# Reading a Thioesterase Surface, One Swap at a Time

The binder covers a patch of a bacterial thioesterase made mostly of helix, with loops and a little strand at its edges. A few nonpolar side chains share this patch with many acidic ones, so a binder has to satisfy both.

The target, a thioesterase from Bacteria, has this sequence: MSQRAPVIYTTKIKPEWLDYNNHMNVAYYVLIFDEAGVQLVADLGLSEEVTKETNISWMVLENHITYNNEVVLDQPVEVRCQLLDYDSKRLHLYFEMYGADEEGGEYLASTLEQMAMCVDLNLRKACEFPALVATNIEQMAEEQKVLEKPVNIGRTIGIRRK

The starting design, a minibinder of 91 residues, has this one: DVSMRPPRGWRPSITRRRLADGRVRIDVVLRKGDAVVEVSFDADLPPPLREVASDAVASIGPERVPAKYALLRLKSGKLLLAIRLKRPLAN

The two are predicted to dock like this:
């Protein structure tokens, strides 16, 4: 039973993201992932409206990114997200960016392993997720407990020698 | 005025009625194809605190499933709702 993390964000590769060699700058991979992260936390209930009302937001603490394939102009990009772990203040997330080639074939463009934290903007420090958000996180974890963990999480950057 | 972001692919329907004791019965129906999950709880509306979380009961056909709800009250009076079951919704 092979199941996949759900698609949480879609976009299309824009011409201004590519140079004259059809290469996308690494910053735009991060931009797409950041947009996906904003969508994810909004779906969990930490929307702009909730942040304005509560002064509670979220902050990215760590990213580990791999760049696996080049992207294709004007083709759709889908970002899938798996919840790896969480506590009352933090999310440990794994995002996968999938592109489509000119024939519509799917390929893995990039991965992001992320640690994010709930923050109180007034106190400028970590805080617990609001109960609304925590309830949604718990349901996400329950839905996803059948997913296998990705094989490449927890890797450090280094030259692999035999 | 109660709303929720449903799980992906599920469509929510939320109804409410006032009970004789003055509390409000909230009934949530989540639908995805032929799958139906019903969640019910009674609440004081407006809630006494900005955030309220407590137990609820879900029904999947004849099966009763323990559940929880959380409400967040906005200054506008709008109530945001989240529901959790102790099992995946797709089961």
């Amino acid at each position: 039973m092979s199941q996949r993390a759900p698609v949480i964000y879609t976009t299309k590769i824009k011409p201004e993201w590519l140079d004259y060699n059809n290469h996308m700058n690494v910053a735009y991979y991060v931009l797409i992932f950041d947009e996906a992260g904003v969508q994810l936390v909004a779906d969990l209930g930490l929307s702009e409206e909730v942040t304005k009302e509560t002064n509670i937001s979220w902050m990215v603490l760590e990213n580990h990114i791999t760049y696996n394939n080049e992207v294709v102009l004007d083709q759709p990009v889908e970002v899938r997200c798996q919840l790896l772990d969480y506590d009352s203040k933090r999310l440990h997330l794994y995002f996968e960016m999938y592109g489509a080639d000119e024939e519509g074939g799917e390929y893995l463009a990039s991965t992001l392993e992320q640690m994010a934290m709930c923050v109180d903007l007034n106190l400028r420090k970590a805080c617990e997720f609001p109960a609304l958000v925590a309830t949604n996180i718990e349901q996400m974890a329950e839905e996803q407990k059948v997913l296998e963990k990705p094989v490449n999480i927890g890797r450090t950057i280094g030259i692999r020698r035999k | 005025d109660v709303s929720m972001r449903p799980p992906r692919g599920w469509r929510p329907s939320i109804t409410r009625r006032r009970l004789a004791d003055g509390r409000v019965r909230i009934d949530v129906v989540l639908r995805k194809g032929d799958a139906v999950v019903e969640v019910s709880f009674d609440a004081d509306l407006p809630p006494p605190l900005r955030e309220v979380a407590s137990d609820a009961v879900a029904s999947i056909g004849p099966e009763r499933v323990p559940a929880k709800y959380a409400l967040l009250r906005l200054k506008s009076g709008k109530l945001l709702l989240a529901i959790r079951l102790k099992r995946p919704l797709a089961n």

On the target, Val50, Ala131 and Leu132 supply nonpolar surface, while Asp43, Glu49, Glu53, Glu138, Glu142 and Glu143 supply negative charge. The binder meets them with strands 4, 5 and 6 and the loops around them. Structures and outcomes alike come from a prediction model; nobody has measured binding. Each round tests swaps on the incumbent, the best design so far, and a guess before each answer is worth making.

## 1. Binder positions 74 and 82

Two swaps arrive together, L74A and A82M. In the incumbent, the binder's Leu74 (strand 5) lies against target Glu49 and Glu53, and its Ala82 (strand 6) against target Leu132 and Thr135. What happens when the large side chain shrinks and the small one grows?

The pair is predicted to bind far more weakly, and the incumbent stays. The model no longer settles on a placement for the binder, so there are no new contacts to read. Both swaps change side-chain size, which may spoil the fit, but this round cannot say which matters more.

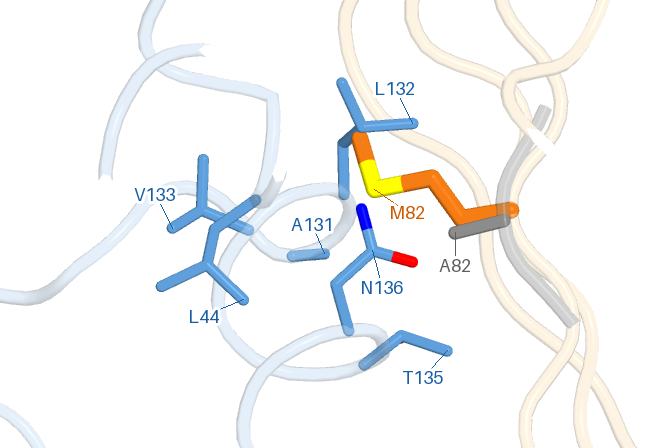
Close-up of A82M laid onto the earlier design's pose, with the old side chain gray, the new one orange and target residues including Ala131, Leu132 and Thr135 blue. These views use one predicted model apiece and draw its polar contacts as dashes; the description keeps to bonds found in a majority of the models.

## 2. Binder positions 70 and 78

Now A70R and K78H are made together. Binder Ala70 (strand 5) touches target Ala131, and binder Lys78 (strand 6) forms a salt bridge with target Glu49. Can the interface take a long charged side chain at one site and a histidine at the other?

By the score the variant is far inferior, and the incumbent stays. Arg70 reaches target Ala131 and Leu132, but His78 finds no lasting partner. The whole pose shifts, and binder Arg5 loses its contacts with target Ala42 and its salt bridge with Asp43. Losing the lysine's charge beside Glu49 may contribute, though the swaps are not separated.

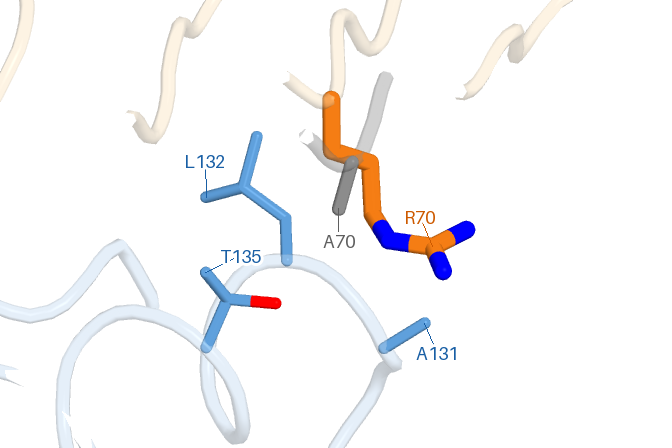
Close-up of A70R with target residues Ala131, Leu132 and Thr135.

## 3. Binder positions 74 and 75

L74R and K75Y change neighbors. Binder Leu74 rests on target Glu49 and Glu53; binder Lys75, in the loop that follows, touches Glu53 and hydrogen-bonds to it through its backbone. Does a positive charge at 74 pay off beside two glutamates?

The double swap is predicted to destabilize the complex severely, so it is dropped. No dependable placement emerges. Opposite charges attract, yet that is not enough here; losing leucine's nonpolar bulk may cost more, with the tyrosine's share unknown.

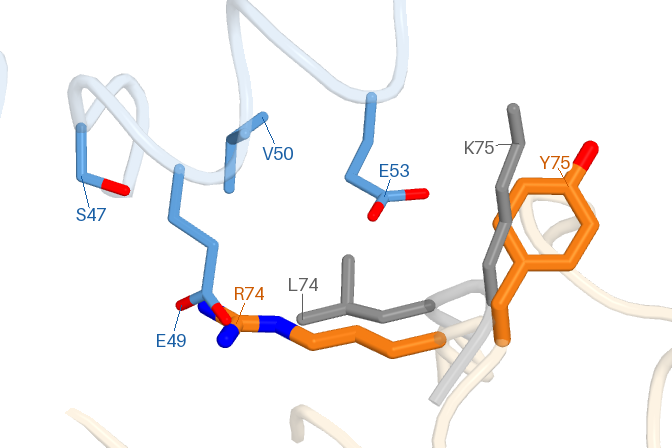
Close-up of L74R and K75Y laid onto the earlier design's pose, with target residues Ser47, Glu49, Val50 and Glu53.

## 4. Binder position 82

A82I stands alone. Binder Ala82, on strand 6, sits against target Leu132 and Thr135. Isoleucine is also nonpolar, only larger. Is more greasy surface welcome here?

It is not: the variant is predicted to bind far more weakly, and the incumbent holds. The model again fails to commit to a pose. Since polarity hardly changes, size is the likely problem, as if there were little room beside this alanine.

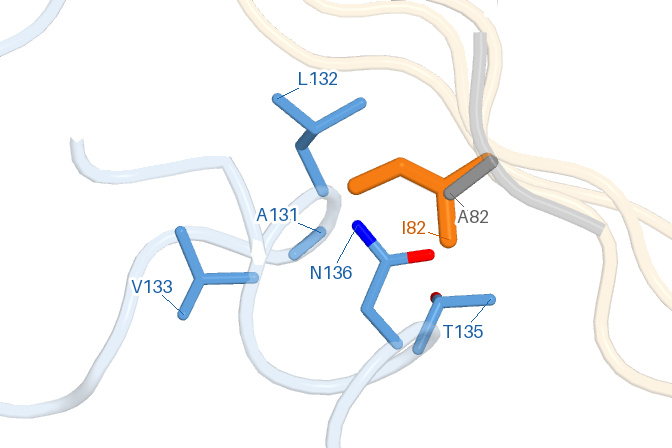
Close-up of A82I laid onto the earlier design's pose, with target residues Ala131, Leu132, Val133, Thr135 and Asn136.

## 5. Binder positions 5 and 74

R5H and L74E come as a pair. Binder Arg5, in a loop, lies along target Ala42 and Asp43, with a side-chain hydrogen bond to the backbone of Ala42 and a salt bridge to Asp43. Binder Leu74 still covers Glu49 and Glu53. What do a histidine and a glutamate do in their places?

The score puts this variant far below the incumbent, which is kept. Its binding pose cannot be trusted. Glu74 would bring negative charge to two target glutamates as well as removing a nonpolar side chain, a plausible cause, but R5H may also play a part.

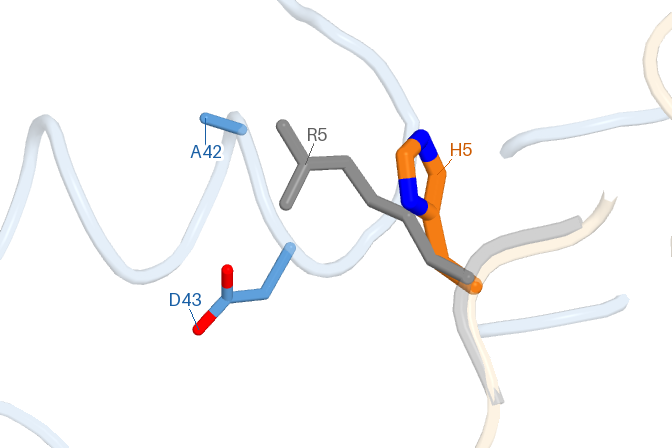
Close-up of R5H laid onto the earlier design's pose, with target residues Ala42 and Asp43.

## 6. Binder positions 72 and 85

The swaps are L72E and L85P. Binder Leu72, on strand 5, rests on target Val50 and Leu132, both nonpolar. Binder Leu85, on strand 6, hydrogen-bonds through its backbone to target Gln139. Can a charge and a proline stand in?

Together they are predicted to weaken binding greatly, and neither is carried forward. The predicted arrangement falls apart. A glutamate facing valine and leucine is a poor chemical match, which may explain much of this, though the proline is not tested apart from it.

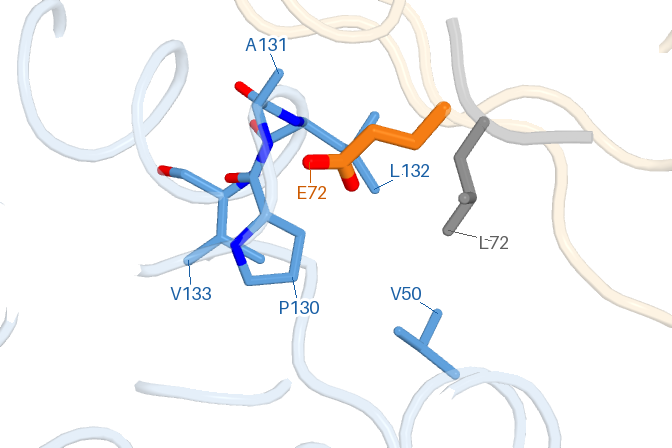
Close-up of L72E laid onto the earlier design's pose, with target residues Val50, Pro130, Ala131, Leu132 and Val133.

## 7. Binder positions 74 and 85

L74K and L85D go in together. As before, binder Leu74 covers target Glu49 and Glu53, and binder Leu85 offers a backbone hydrogen bond to Gln139. Is lysine a better answer to the glutamates than arginine was?

No: this pair too is far inferior by the score, and the incumbent remains. No reliable contacts survive to be compared. Both swaps put a charge where a nonpolar side chain was, which is the likely trouble, but blame cannot be divided between them.

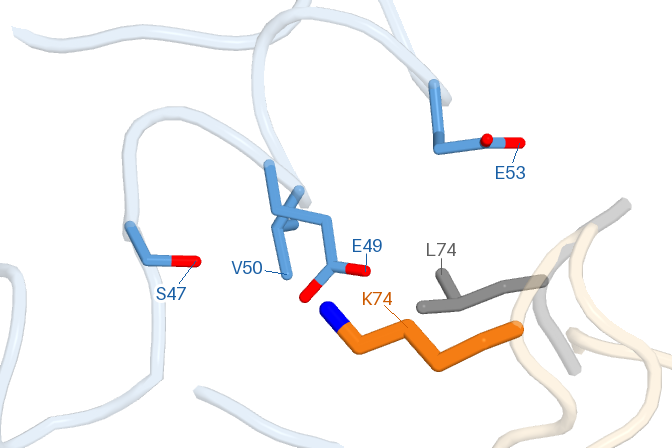
Close-up of L74K laid onto the earlier design's pose, with target residues Ser47, Glu49, Val50 and Glu53.

## 8. Binder positions 75 and 82

K75Q joins A82W. Binder Lys75 touches target Glu53 and bonds to it through its backbone; binder Ala82 meets Leu132 and Thr135. Might a broad aromatic ring find something to hold?

The variant is predicted to bind far more weakly and is set aside. Neither new side chain has a well-defined position against the target. Tryptophan is much larger than alanine, so crowding is a reasonable inference, with K75Q a possible accomplice.

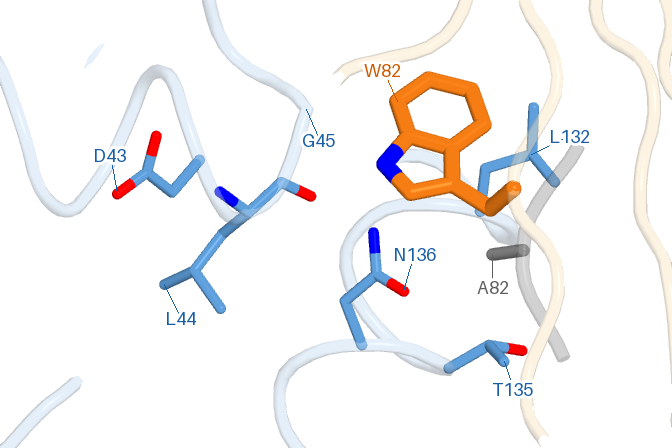
Close-up of A82W with target residues including Leu132, Thr135 and Asn136.

## 9. Binder positions 84 and 85

R84Q and L85I sit side by side on strand 6. Binder Arg84 lies on target Glu138 and Gln139 and forms a salt bridge with Glu138; Leu85 makes its backbone bond to Gln139. Does giving up a salt bridge cost the design?

On the contrary, the pair is predicted to bind more tightly and becomes the new incumbent. Gln84 still rests on Glu138 and Gln139 without the salt bridge, and Ile85 keeps the backbone bond. The contacts show a loss and no gain, so they do not explain the improvement, nor which swap brings it.

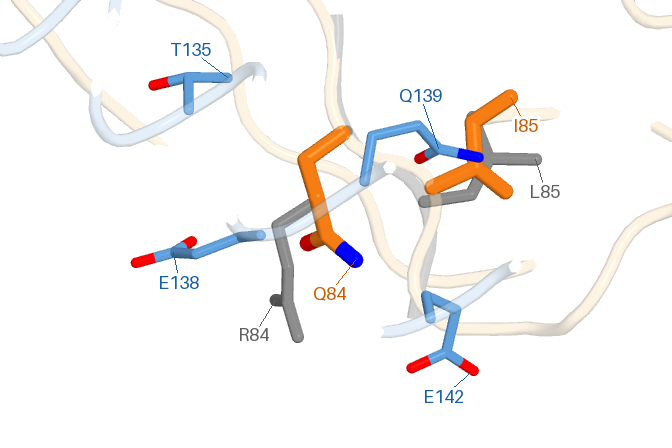
Close-up of R84Q and L85I with target residues Thr135, Glu138, Gln139 and Glu142.

## 10. Binder position 74

L74R returns, this time alone, on the new incumbent. Binder Leu74 still lies against target Glu49 and Glu53. Was arginine held back earlier only by its partner?

Apparently not. Alone, it is predicted to destabilize the complex just as severely, and the incumbent stays. The modelled pose is again unreliable. This isolates the position: arginine's charge does not make up for the lost nonpolar side chain.

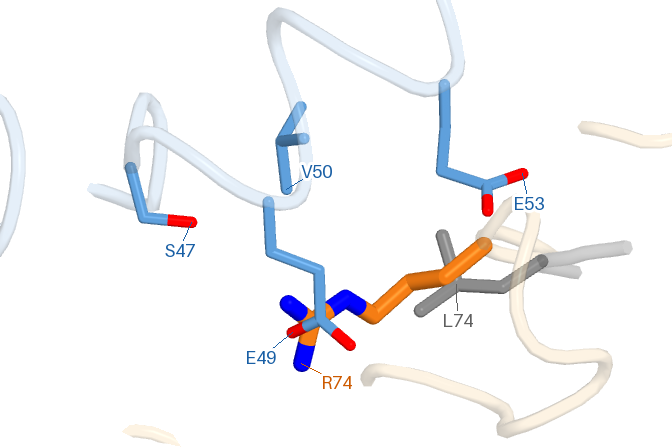
Close-up of L74R laid onto the earlier design's pose, with target residues Ser47, Glu49, Val50 and Glu53.

## 11. Binder position 74 again

L74N trades the same leucine, with the same two glutamate neighbors, for a smaller, polar and uncharged side chain. Does removing the charge question help?

It doesn't; asparagine is far inferior by the score, and leucine stays. The binder has no settled place on the target. With charged and uncharged replacements both failing, the shared feature is the loss of a large nonpolar side chain.

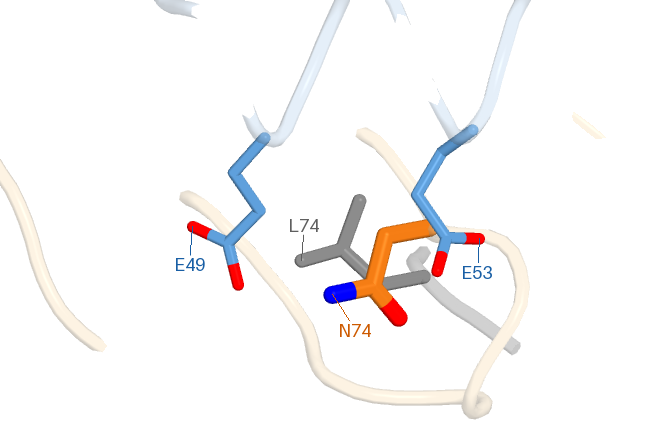
Close-up of L74N laid onto the earlier design's pose, with target residues Glu49 and Glu53.

## 12. Binder positions 84 and 87

Q84H and R87N come together. Binder Gln84 rests on target Glu138 and Gln139, while Arg87, in the loop after strand 6, hydrogen-bonds through its backbone to Glu142. Will a histidine and an asparagine do better?

Predicted binding is about level, so the incumbent is kept. His84 adds a hydrogen bond to Glu138, and binder Glu51 now touches Ala131, but Asn87 merely comes near Glu142. Gains and losses may cancel.

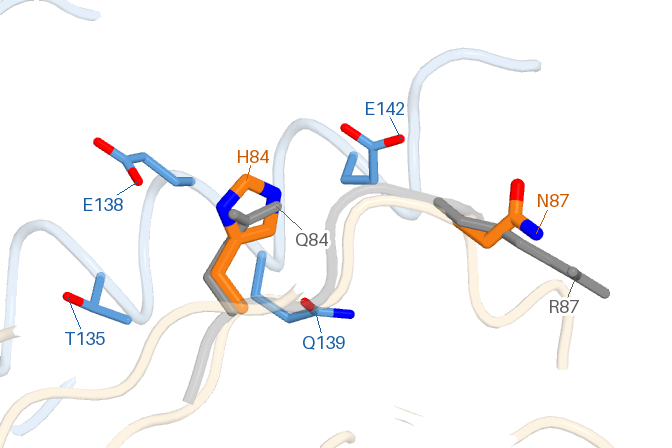
Close-up of Q84H and R87N with target residues Thr135, Glu138, Gln139 and Glu142.

## 13. Binder positions 5 and 83

R5T and I83L are made together. Binder Arg5 has its hydrogen bond to the backbone of target Ala42 and its salt bridge with Asp43; Ile83, on strand 6, only skirts Thr135, Asn136 and Gln139. Is the arginine worth keeping?

The pair is predicted to stabilize the complex, and both swaps are carried forward. Thr5 touches only Asp43, and Leu83 stays as marginal as isoleucine was. Fewer contacts accompany a better result, so the contacts leave the reason open.

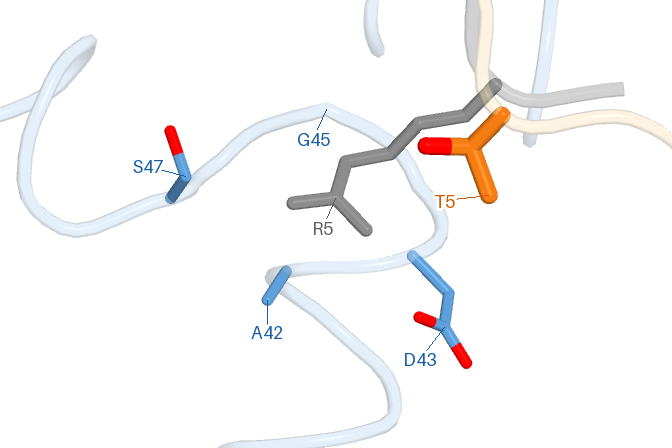
Close-up of R5T with target residues Ala42, Asp43, Gly45 and Ser47.

## 14. Binder positions 82 and 88

A82K is paired with P88L. Binder Ala82 faces target Leu132 and Thr135; binder Pro88, in the closing loop, lies against Glu142. Could a long, charged side chain at 82 reach past the crowding?

The pair is predicted to bind far more weakly, and the incumbent stands. No stable arrangement is found. Lysine is larger than alanine, as were the earlier replacements, so size again offers a consistent reason, although P88L is not ruled out.

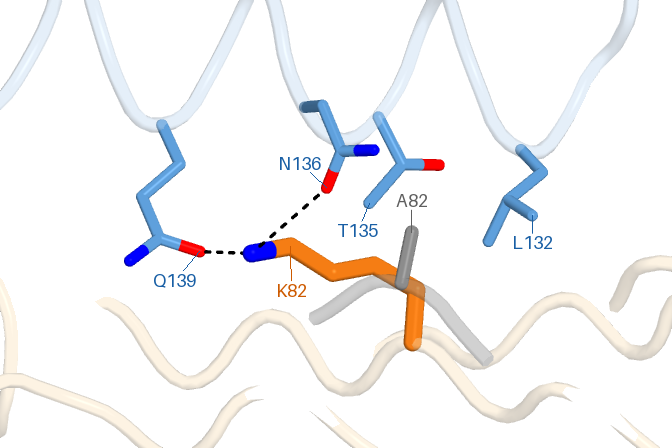
Close-up of A82K with target residues Leu132, Thr135, Asn136 and Gln139.

## 15. Binder positions 76 and 78

S76A and K78R follow. Binder Ser76, in a loop, has no lasting contact with the target; Lys78 holds its salt bridge with target Glu49. Arginine keeps the positive charge, so is this a safe exchange?

The variant is inferior by the score, plainly but not drastically, and is not adopted. Arg78 keeps the salt bridge and Ala76 still touches nothing. Elsewhere, Thr5 loses Asp43 and Arg8 loses Pro6. Nothing at the swapped positions explains the drop.

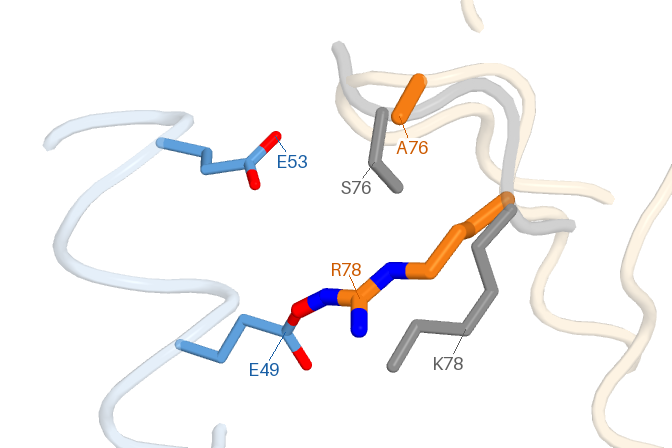
Close-up of S76A and K78R with target residues Glu49 and Glu53.

## 16. Binder positions 8 and 85

R8Y and I85N come next. In the incumbent, binder Arg8, in a loop, lies on target Pro6 and Ile8 and forms a salt bridge with Asp43. Ile85 supplies its backbone bond to Gln139. Can an aromatic ring and a polar amide replace them?

They are predicted to destabilize the complex greatly, and the incumbent stays. Tyr8 only grazes Val7, Asn85 retains the backbone bond, and Arg87 loses its own to Glu142. The lost positive charge near Asp43 may matter, but I85N is not separated from it.

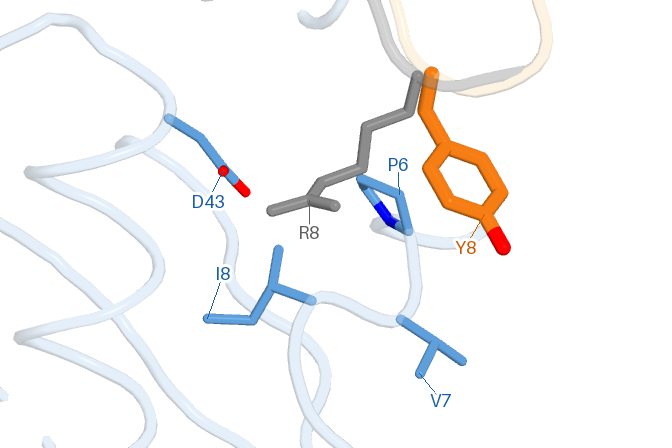
Close-up of R8Y with target residues Pro6, Val7, Ile8 and Asp43.

## 17. Binder position 84

Q84A stands alone. Binder Gln84 touches target Glu138 and Gln139. Alanine offers less to hold on with, so does the interface suffer?

It is predicted to bind more tightly, and Ala84 joins the incumbent. Ala84 touches only Glu138. Elsewhere, binder Leu49 now meets Glu53, and Arg87 and Ala90 gain backbone bonds to Gln139 and Glu143, while Arg50 loses its salt bridge with Glu53. A small side chain may simply suit this spot better than a polar one.

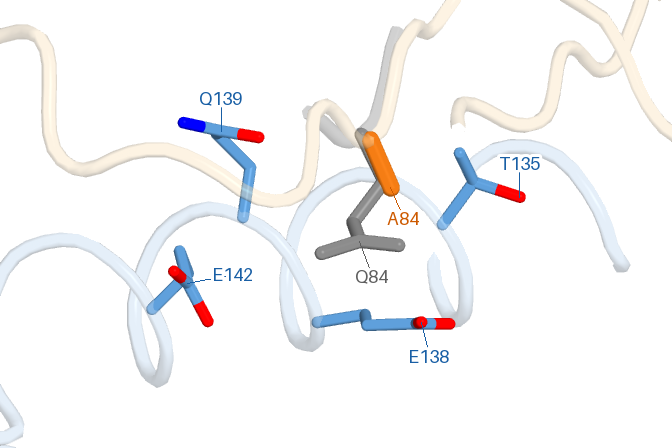
Close-up of Q84A with target residues Thr135, Glu138, Gln139 and Glu142.

## 18. Binder position 83

L83I reverses one earlier swap. Binder Leu83 just brushes target Thr135, Asn136 and Gln139. Does it matter which of these two nonpolar side chains sits here?

Hardly: the score is much the same, and Leu83 stays. Ile83 has the same slight contacts. Ala84 gains Gln139, while Arg87, Leu89 and Ala90 each lose a backbone bond. Leucine and isoleucine are alike in size and polarity, which fits the tie.

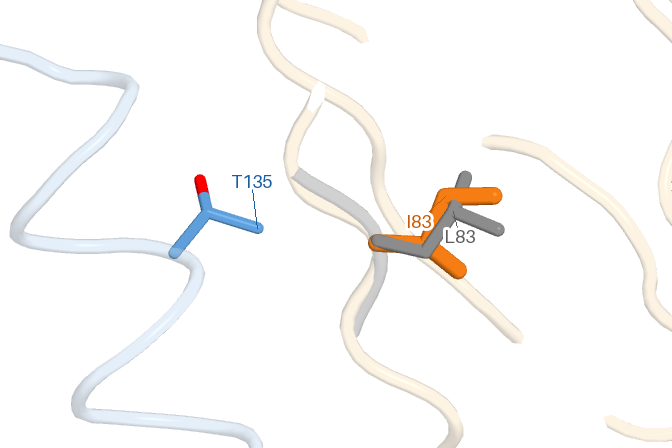
Close-up of L83I with target residue Thr135.

## What this surface wants

The incumbent is now the overall best. It differs from the start by R5T, I83L, R84A and L85I, and is predicted to bind far more tightly than the starting design.

The final design reads: DVSMTPPRGWRPSITRRRLADGRVRIDVVLRKGDAVVEVSFDADLPPPLREVASDAVASIGPERVPAKYALLRLKSGKLLLALAIKRPLAN

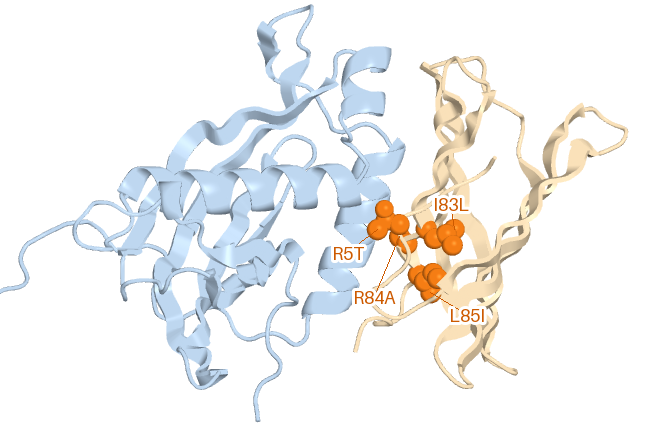
The whole final complex, with the target pale blue, the binder pale orange and the side chains that differ from the start shown as orange spheres.

The predictions favor a nonpolar core on the binder. Position 74 wants leucine: alanine, asparagine, lysine, arginine and glutamate all fare far worse, and arginine and asparagine do so alone. Nearby glutamates do not by themselves make a charged side chain welcome. Leu72 suits target Val50 and Leu132, though only glutamate was tried there, and in a pair. Position 82 wants alanine; isoleucine fails alone, and methionine, tryptophan and lysine fail in pairs, so bulk is best avoided.

Charge pays only in places. Lys78 pairs with Glu49 and is best left alone, since both pairs that alter it do worse. Arg8 also looks worth keeping, with less certainty. At 84, by contrast, the salt bridge proves dispensable, and alanine alone improves on glutamine. Thr5 arrives in a favorable pair; because position 83 later proves nearly indifferent, threonine may deserve much of that credit.

Along the end of strand 6 and the closing loop, the backbone does much of the work, bonding to Gln139, Glu142 and Glu143. Isoleucine at 85 belongs to a favorable pair, while proline, aspartate and asparagine there all appear in failing ones. The safest course is to keep the nonpolar core, leave Ala82 small, and judge each charge by its setting rather than by its nearest opposite.